Reading an Antibody Interface on a Rieske Iron-Sulfur Domain

The target is a Rieske (2Fe-2S) domain-containing protein from Pseudomonadota, and the sequence shown may be one domain of it. Rieske domains hold a two-iron, two-sulfur cluster through two cysteines and two histidines. The binder is an antibody Fv, a heavy variable domain paired with a light one. Every structure and every ranking described here is computed; none has been measured in a laboratory, so whether any of these antibodies really binds is unknown.

Target sequence: MHQACAFARLCKAGDVADGQAIKVEKNGLTLAVFNIQGEYFVTNDTCTHGPGSLSEGYIEGDVVECDFHNGSFNIKTGEVVAPPCMIPLKTYKTRVEDGEVSIEIDGE

Starting antibody, heavy and light chains: VH: EVQLVESGGGLVQPKGSLKLSCATSGFTFSDYRMHWVRQAPGKDLEWVARIRSKSNGYATYYAASVKDRITISRDDSQSMLYLEMNSLRSEDTAMYYCVRELPPSLKYFETFWGQGTTLTVSS VL: EIQMTQTTSSLSASLGDRVTISCRASQDIVITVNWYQQQPDGAVKLLIYYASNLQSGVPSRFSGSGSGTDYSLTITNLEQEDIATYFCQQIYTQYYTFGGGTKLEIK

The two are predicted to dock like this:
């Protein structure tokens, strides 16, 4: 029997201003929580090229640039936009309920 | 038409100070990253400093050779880029170029260069 | 600091020739290399970005290639207007570096 998906609470929606991100550590994951025009998106925080933190990176519209290397990703899809990044970001299914940002985690 | 016009060069004495300007037109200045690049007579191009857009908090980066003596700044309301230089040395003698860089949000890279202004530091 | 090395400082060729200019990075920079042309009067323009992408308005006789630490610019069917100095540039980090340049002359 497949277990039902669960959600892990990450932060308050109000903790993340529009066009910004914060770093959240939860359940052994290091995550970046983005607020883009009132919608919330969550990715892994570590740039796939590394070393770099995407929550400390530079945001232009839907694109985040790593704070150390000039590689970039689409925040909503995790797709690579610019080198030296070559591997897409992991993204997480996100919901906002009662002012709380949560992600879907595997039932394992 | 995109234009970048550098000014403020000239002859200065060692340990002196100077402020270079780049007047820009023909594009939305606040959207772009800006650089200064210099070239000593008969020498290589040398990147000097970079300043990001307003949306990136105007973050600045400097070549190690000029850090702590040089300040890049911008005035988006006047579409002006500046390079303030202090404690000038003979090795600062160069042509100084204003350079516009497109941010990476479009999957491509682009620069546009001014004609340059010459700084000479007397020895 | 990432160093960019162009071991050939000047190069002579004939009109119609194919020339290749090399650039080596001090570390893997994962195609974050640009190529610039500087005219004798000092005017600079971007030719190639991200190692192999041709900038709009640049003739297709220019091309770029490479990966890792080794990159090159190739000019085919050399024309008089190609007399210039060519610079590679890395943009791997927030701190950019140019190569030493290769001056191209037509004999």
């Amino acid at each position: 029997m497949h277990q039902a998906c669960a959600f892990a609470r990450l932060c308050k929606a109000g903790d993340v201003a529009d066009g910004q991100a914060i770093k959240v550590e939860k359940n052994g994951l290091t995550l970046a929580v983005f607020n883009i025009q009132g919608e919330y998106f969550v990715t892994n925080d570590t740039c796939t090229h590394g070393p770099g933190s995407l929550s400390e990176g530079y945001i232009e519209g839907d694109v985040v640039e790593c704070d150390f290397h000039n590689g970039s990703f689409n925040i909503k899809t995790g797709e690579v936009v610019a080198p030296p990044c070559m591997i897409p970001l992991k993204t997480y299914k996100t919901r906002v309920e009662d002012g709380e940002v949560s992600i879907e985690i595997d039932g394992e | 038409e995109v234009q970048l016009v550098e000014s403020g060069g000239g002859l200065v004495q060692p340990k002196g100070s100077l402020k270079l300007s780049c007047a820009t037109s023909g594009f939305t200045f606040s959207d772009y990253r800006m650089h200064w690049v210099r070239q000593a007579p008969g020498k290589d191009l040398e990147w000097v400093a970079r300043i990001r857009s307003k949306s990136n908090g105007y973050a600045t980066y400097y070549a190690a050779s000029v850090k702590d003596r040089i300040t890049i700044s911008r005035d988006d309301s006047q579409s002006m880029l500046y390079l303030e230089m202090n404690s000038l040395r003979s090795e600062d003698t160069a042509m100084y170029y204003c350079v516009r860089e497109l941010p990476p949000s479009l999957k491509y890279f682009e620069t546009f260069w001014g004609q340059g202004t010459t700084l000479t530091v007397s020895s | 600091e990432i160093q960019m090395t162009q071991t050939t400082s000047s190069l002579s060729a004939s009109l119609g020739d194919r020339v290749t200019i090399s650039c080596r990075a001090s570390q893997d920079i994962v195609i974050t290399v640009n190529w610039y042309q500087q005219q004798p009067d000092g005017a600079v323009k971007l030719l190639i970005y991200y190692a192999s992408n041709l900038q709009s308005g640049v003739p297709s006789r220019f091309s770029g290639s490479g990966s890792g630490t080794d990159y090159s610019l190739t000019i085919t069917n050399l024309e008089q207007e190609d007399i210039a100095t060519y610079f590679c540039q890395q943009i791997y980090t927030q701190y950019y570096t140019f190569g030493g340049g290769t001056k191209l002359e037509i004999k």

Residues are numbered sequentially along each chain as shown, not by an antibody numbering scheme. "Heavy" and "light" always mark antibody residues; all others are marked as the target's.

The modelled site has two characters. On one side, strand residues of the target offer an aromatic ring, Tyr58, close to an acidic residue, Glu65. On the other, loops present His49, His69 and Asn70 beside a nonpolar stretch that includes Val81, Pro83, Pro84 and Met86. The heavy chain covers the first side. Heavy Arg33 and heavy Arg52 both form salt bridges with target Glu65, while heavy Arg52, Asn56 and Ala59 lie against target Tyr58. Heavy Asn56 also hydrogen-bonds to the backbone of target Ile59, heavy Tyr61 hydrogen-bonds to target Tyr58, and heavy Lys107 rests on target Val81. The light chain covers the loops. Light Val30, Ile31, Thr32 and Tyr50 meet the prolines and Met86, and light Tyr92 reaches both histidines. The backbones of light Ile91, Tyr92 and Thr93 hydrogen-bond to target Asn70, as does the side chain of light Gln94.

The first candidate carries the light-chain mutation Tyr50 to Leu, in CDR-L2. It ranks lower than the starting antibody, which remains the running best. Tyr50 sits against target Pro83, and Leu50 still does. Two hydrogen bonds even appear nearby, from light Gln94 to target Glu65 and from light Tyr96 to target Asn70, but they do not rescue the predicted ranking. A likely reason is that leucine, smaller and without an aromatic ring, covers the proline less well.

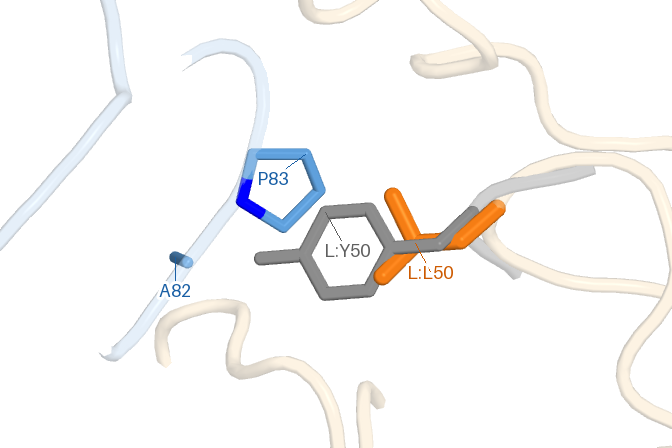
Close-up of light Tyr50 to Leu near target Ala82 and Pro83, with the old side chain in gray, the new one in orange and the target's residues in blue. The close-ups each come from a single predicted structure, whose polar contacts are dashed; only those that persist from model to model count as bonds in the text.

Next comes light Ile31 to Tyr, in CDR-L1. This candidate ranks far lower, and the starting antibody stays in place. Ile31 nestles against target Pro83 and Met86, a compact nonpolar contact. In the model of the mutant, Tyr31 holds no lasting contact with the target at all. Tyrosine is larger and more polar than isoleucine, and it probably does not fit the space that isoleucine fills.

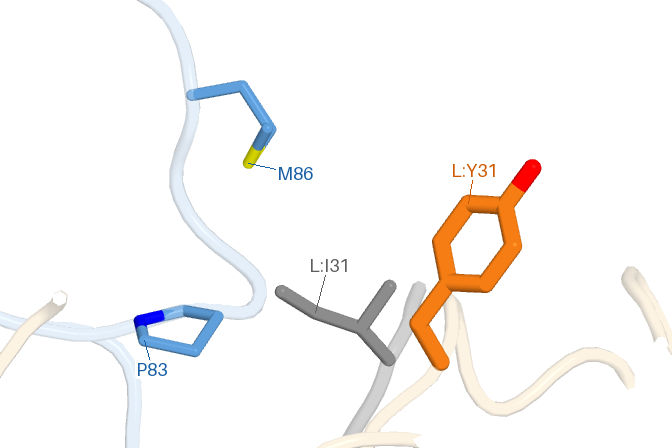
Close-up of light Ile31 to Tyr, with target Pro83 and Met86.

The third candidate changes heavy Pro104 to Leu, in CDR-H3. It ranks higher than the starting antibody and becomes the running best. Pro104 makes only glancing contact with target Glu65, Ser72, Val81 and Ala82. Leu104 settles against target Tyr58, Glu60, Val63 and Glu65, and its backbone hydrogen-bonds to target Glu60. The gain plausibly comes from a larger nonpolar side chain finding a surface to cover, together with the new backbone bond; the two cannot be separated here.

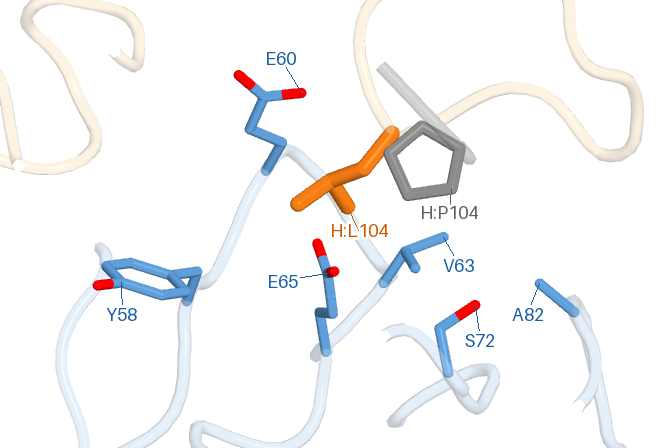
Close-up of heavy Pro104 to Leu, with target Tyr58, Glu60, Val63, Glu65, Ser72 and Ala82.

With Leu104 in place, heavy Arg50 to Asn is tested in CDR-H2. The candidate ranks level with the running best, so the mutation is not carried forward. Arg50 only grazes target Asn70, and Asn50 has no steady contact. Light Gln94 picks up a hydrogen bond to target Glu65, without a visible benefit. Since the arginine contributes little contact to begin with, its loss would be expected to cost little.

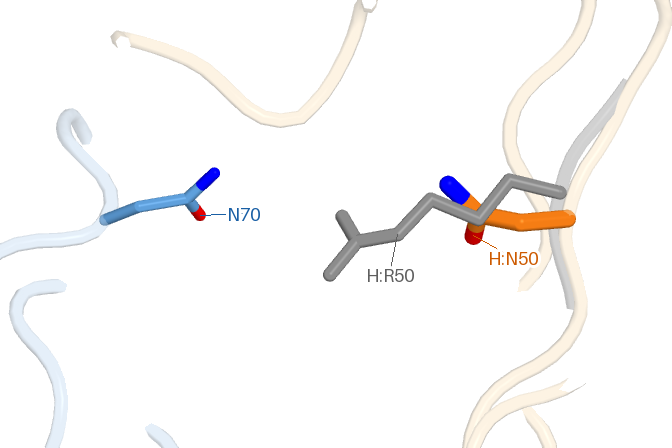
Close-up of heavy Arg50 to Asn beside target Asn70.

Light Thr93 to Val, in CDR-L3, gives another candidate that ranks about equal to the running best, which is kept. Thr93 hydrogen-bonds to target Asn70 through its backbone, and Val93 does the same. Because the bond does not depend on the side chain, exchanging one side chain for another of similar size leaves it intact.

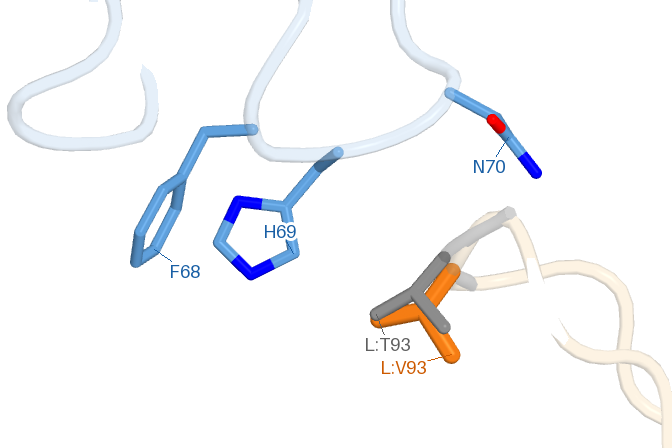
Close-up of light Thr93 to Val, with target Phe68, His69 and Asn70.

Heavy Arg52 to Phe, in CDR-H2, also leaves the ranking essentially unmoved, and the running best stands. Arg52 does two jobs: it lies on target Tyr58 and forms a salt bridge with target Glu65. Phe52 keeps the first and gives up the second. Around it, heavy Arg33 gains a salt bridge with target Glu60 while heavy Ser53 loses a hydrogen bond to that same residue. An aromatic ring suits a neighboring tyrosine, but phenylalanine has no polar group to offer the glutamate, so gains and losses may roughly cancel.

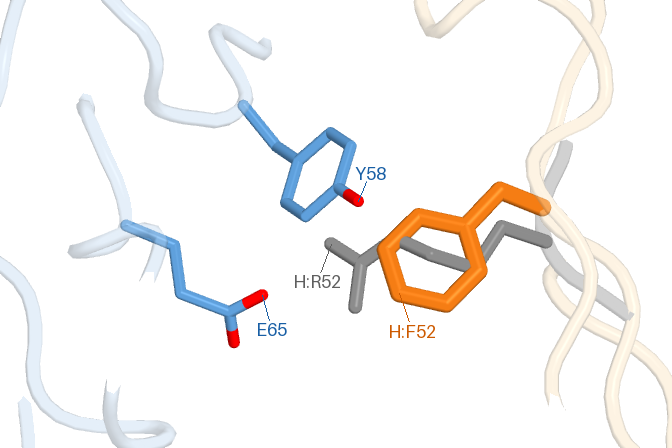
Close-up of heavy Arg52 to Phe, with target Tyr58 and Glu65.

In CDR-L3, light Gln94 to Asn ranks no differently from the running best and is set aside. Gln94 hydrogen-bonds to target Asn70; the shorter Asn94 only brushes target Asp67 and Asn70. The lost bond evidently carries little weight in the prediction, perhaps because the backbones of neighboring light-chain residues already hold target Asn70.

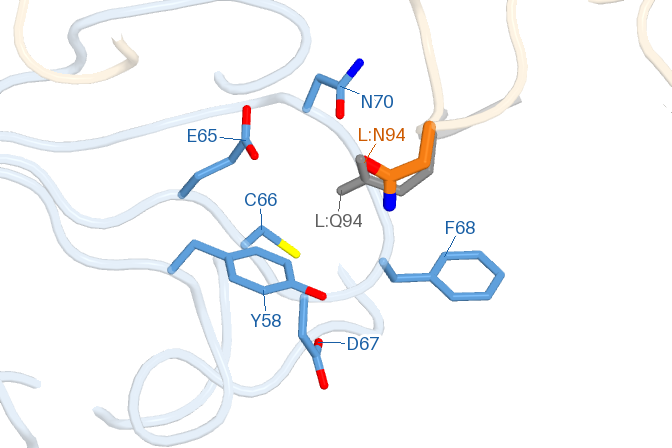
Close-up of light Gln94 to Asn, with target Tyr58, Glu65, Cys66, Asp67, Phe68 and Asn70.

The next candidate returns to CDR-L2 with light Tyr50 to Trp. It ranks higher and becomes the running best, now carrying heavy Leu104 and light Trp50. Where Tyr50 meets target Pro83 alone, Trp50 covers both target Ala82 and Pro83. Elsewhere, heavy Lys107 gains a salt bridge with target Asp62 and a contact with target Val63, while heavy Leu104 loses its contact with target Tyr58. The wider aromatic surface of tryptophan suits this nonpolar patch, though the changes around heavy Lys107 may share in the improvement.

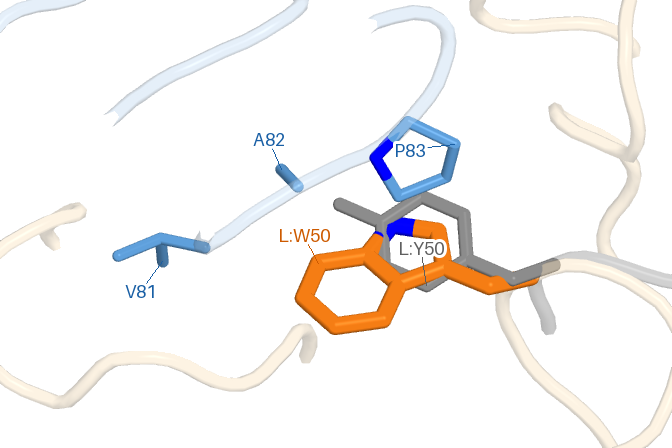
Close-up of light Tyr50 to Trp, with target Val81, Ala82 and Pro83.

Light Tyr96 to Gly, in CDR-L3, removes a whole side chain, yet the candidate ranks on a par with the running best, which does not change. Tyr96 has only a marginal contact with target Asn70, and Gly96 has none that lasts. A side chain that contributes so little to the contact surface can apparently be removed without a predicted penalty.

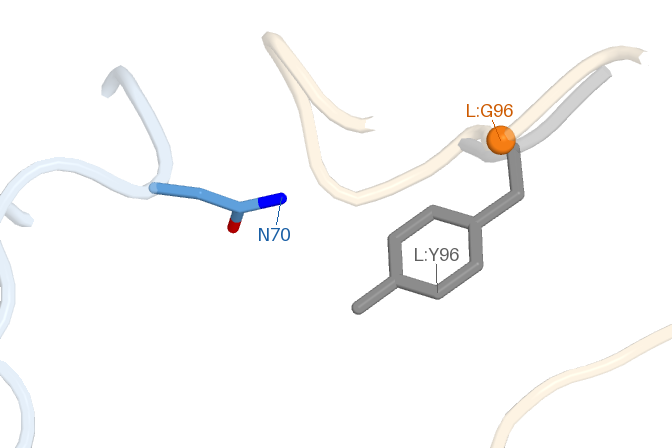
Close-up of light Tyr96 to Gly beside target Asn70.

Light Val30 to Thr, in CDR-L1, is likewise neutral in rank, and Val30 is retained. Both side chains lie against target Pro84 and Met86. Valine and threonine are close in size, which probably explains why the polar hydroxyl brings neither harm nor advantage.

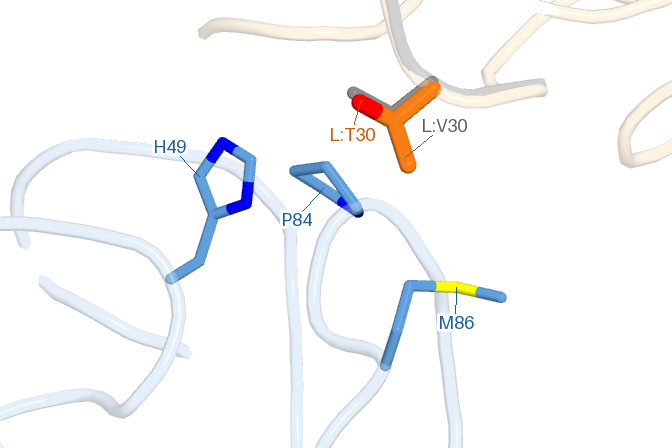
Close-up of light Val30 to Thr, with target His49, Pro84 and Met86.

A second mutation at light position 96, Tyr96 to Val, ranks the same as the running best within the resolution of the prediction, and is not adopted. As with glycine, the slight contact with target Asn70 disappears and nothing steady replaces it. A small nonpolar side chain finds no more to do here than no side chain at all.

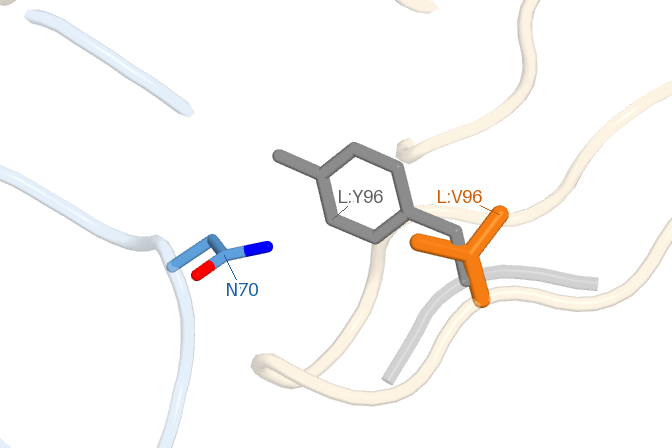
Close-up of light Tyr96 to Val beside target Asn70.

Heavy Ser105 to His, in CDR-H3, produces no clear shift in rank either, so Ser105 stays. Serine and histidine both sit against target Glu60. Histidine is larger and can carry a positive charge, but the model shows no salt bridge or hydrogen bond from it, and the contact list stays as it was.

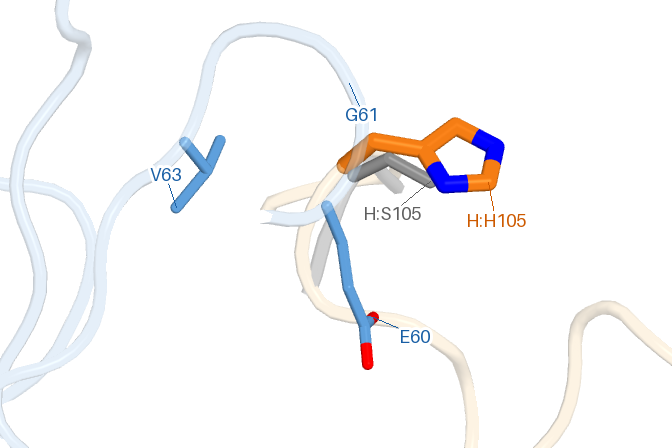
Close-up of heavy Ser105 to His, with target Glu60, Gly61 and Val63.

Light Trp50 to Lys tests a charged side chain in CDR-L2. The candidate ranks far lower, and Trp50 is kept. Lys50 still touches target Pro83 but no longer covers target Ala82. Losses also appear on the heavy chain: Asn56 gives up its hydrogen bond to the backbone of target Ile59, and Lys107 loses both its salt bridge with target Asp62 and its contact with target Val63. A flexible, charged chain is a poor substitute for a broad aromatic ring on a nonpolar patch, and the weakened contacts elsewhere probably add to the drop.

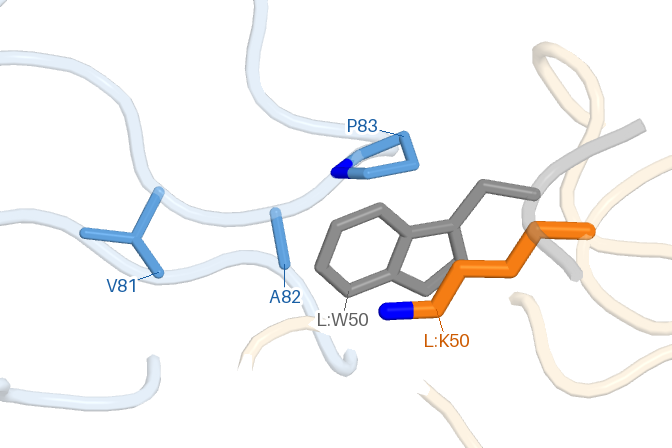
Close-up of light Trp50 to Lys, with target Val81, Ala82 and Pro83.

Heavy position 52 comes up again with Arg52 to Tyr. This candidate ranks higher and becomes the running best, adding Tyr52 to heavy Leu104 and light Trp50. Tyr52 lies on target Tyr58, as arginine does, and exchanges the salt bridge with target Glu65 for a hydrogen bond. Heavy Tyr61 also comes to rest against target Tyr58. Tyrosine combines an aromatic ring with a polar group, which may be why it does better than arginine here while phenylalanine only matched it; the phenylalanine test, however, was made before light Trp50 was present.

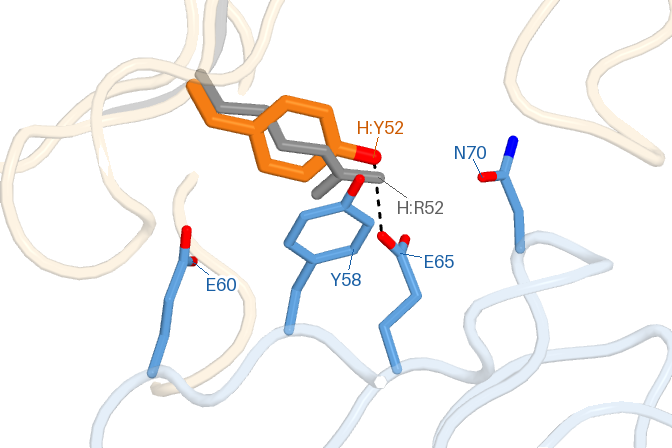
Close-up of heavy Arg52 to Tyr, with target Tyr58, Glu60, Glu65 and Asn70.

Heavy Ala59 to Asp, in CDR-H2, ranks alongside the running best without passing it, and Ala59 remains. Both residues lie against target Tyr58, and Asp59 adds a hydrogen bond to it. The contacts do not explain why this extra bond brings no predicted gain.

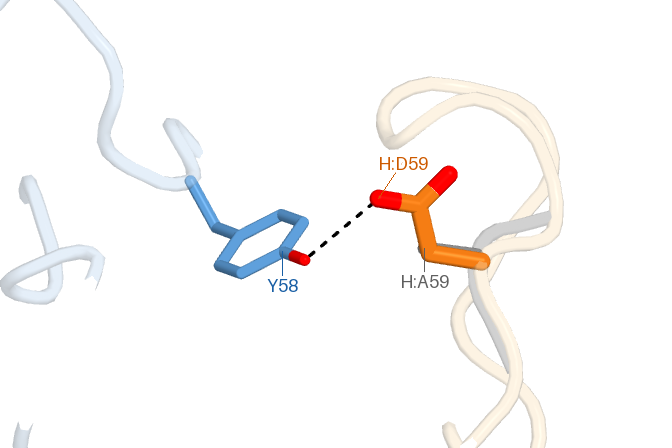
Close-up of heavy Ala59 to Asp beside target Tyr58.

Heavy Leu104 to Met, in CDR-H3, holds the same rank as the running best, and leucine is kept. Met104 preserves the backbone hydrogen bond to target Glu60 and the contacts with target Glu60, Val63 and Glu65, and it adds target Val64. Meanwhile heavy Asn56 loses a hydrogen bond to target Glu60. Leucine and methionine are both nonpolar and similar in size, so a similar result is unsurprising.

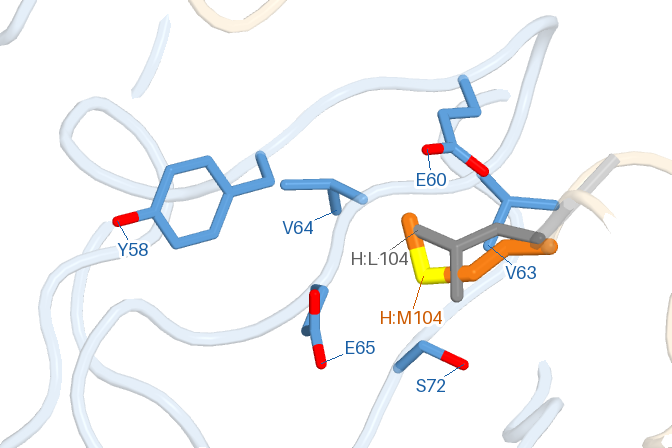
Close-up of heavy Leu104 to Met, with target Tyr58, Glu60, Val63, Val64, Glu65 and Ser72.

The best antibody overall therefore carries three mutations: heavy Pro104 to Leu, light Tyr50 to Trp and heavy Arg52 to Tyr. It ranks far higher than the starting antibody, and the model of its interface is a confident one.

Best antibody, heavy and light chains: VH: EVQLVESGGGLVQPKGSLKLSCATSGFTFSDYRMHWVRQAPGKDLEWVARIYSKSNGYATYYAASVKDRITISRDDSQSMLYLEMNSLRSEDTAMYYCVRELPLSLKYFETFWGQGTTLTVSS VL: EIQMTQTTSSLSASLGDRVTISCRASQDIVITVNWYQQQPDGAVKLLIYWASNLQSGVPSRFSGSGSGTDYSLTITNLEQEDIATYFCQQIYTQYYTFGGGTKLEIK

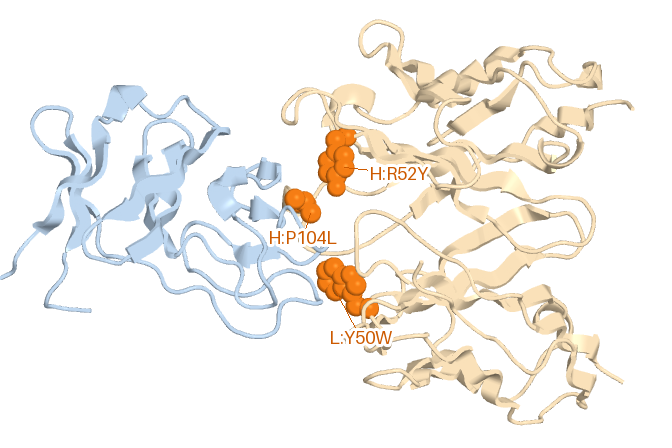
The whole complex, with the target in pale blue, the antibody in pale orange, and the side chains that differ from the starting antibody as orange spheres.

What this target wants from a binder, as far as the predictions favor anything, is a different chemistry on each side of the site. Over target Ala82 and Pro83, light position 50 favors a broad aromatic side chain: tryptophan ranks above tyrosine, leucine falls below tyrosine, and lysine falls far below tryptophan. Close by, light position 31 favors a compact nonpolar residue such as isoleucine against target Pro83 and Met86, and tyrosine is best avoided. Light position 30 accepts valine or threonine.

On the acidic strand side, heavy position 104 favors a flexible nonpolar side chain, leucine or methionine, over proline. Heavy position 52 favors tyrosine, which pairs a ring for target Tyr58 with a polar contact to target Glu65; arginine and phenylalanine each appear to supply a less useful mixture. Heavy Arg33, never varied, forms salt bridges with target Glu60 and Glu65 in the best model, and heavy Lys107, also untested, forms one with target Asp62. Keeping both positive charges is a sensible inference, not a tested result.

Target Asn70 is held largely by the backbones of light residues 91 to 93, so the shape of that loop probably matters more than the side chain at position 93, where threonine and valine rank alike. Heavy positions 50, 59 and 105 and light positions 94 and 96 tolerate the mutations tried, and offer little predicted return. The broader lesson is that an added hydrogen bond does not by itself raise the ranking; the mutations that do so place a well-matched side chain on a surface the antibody already faces.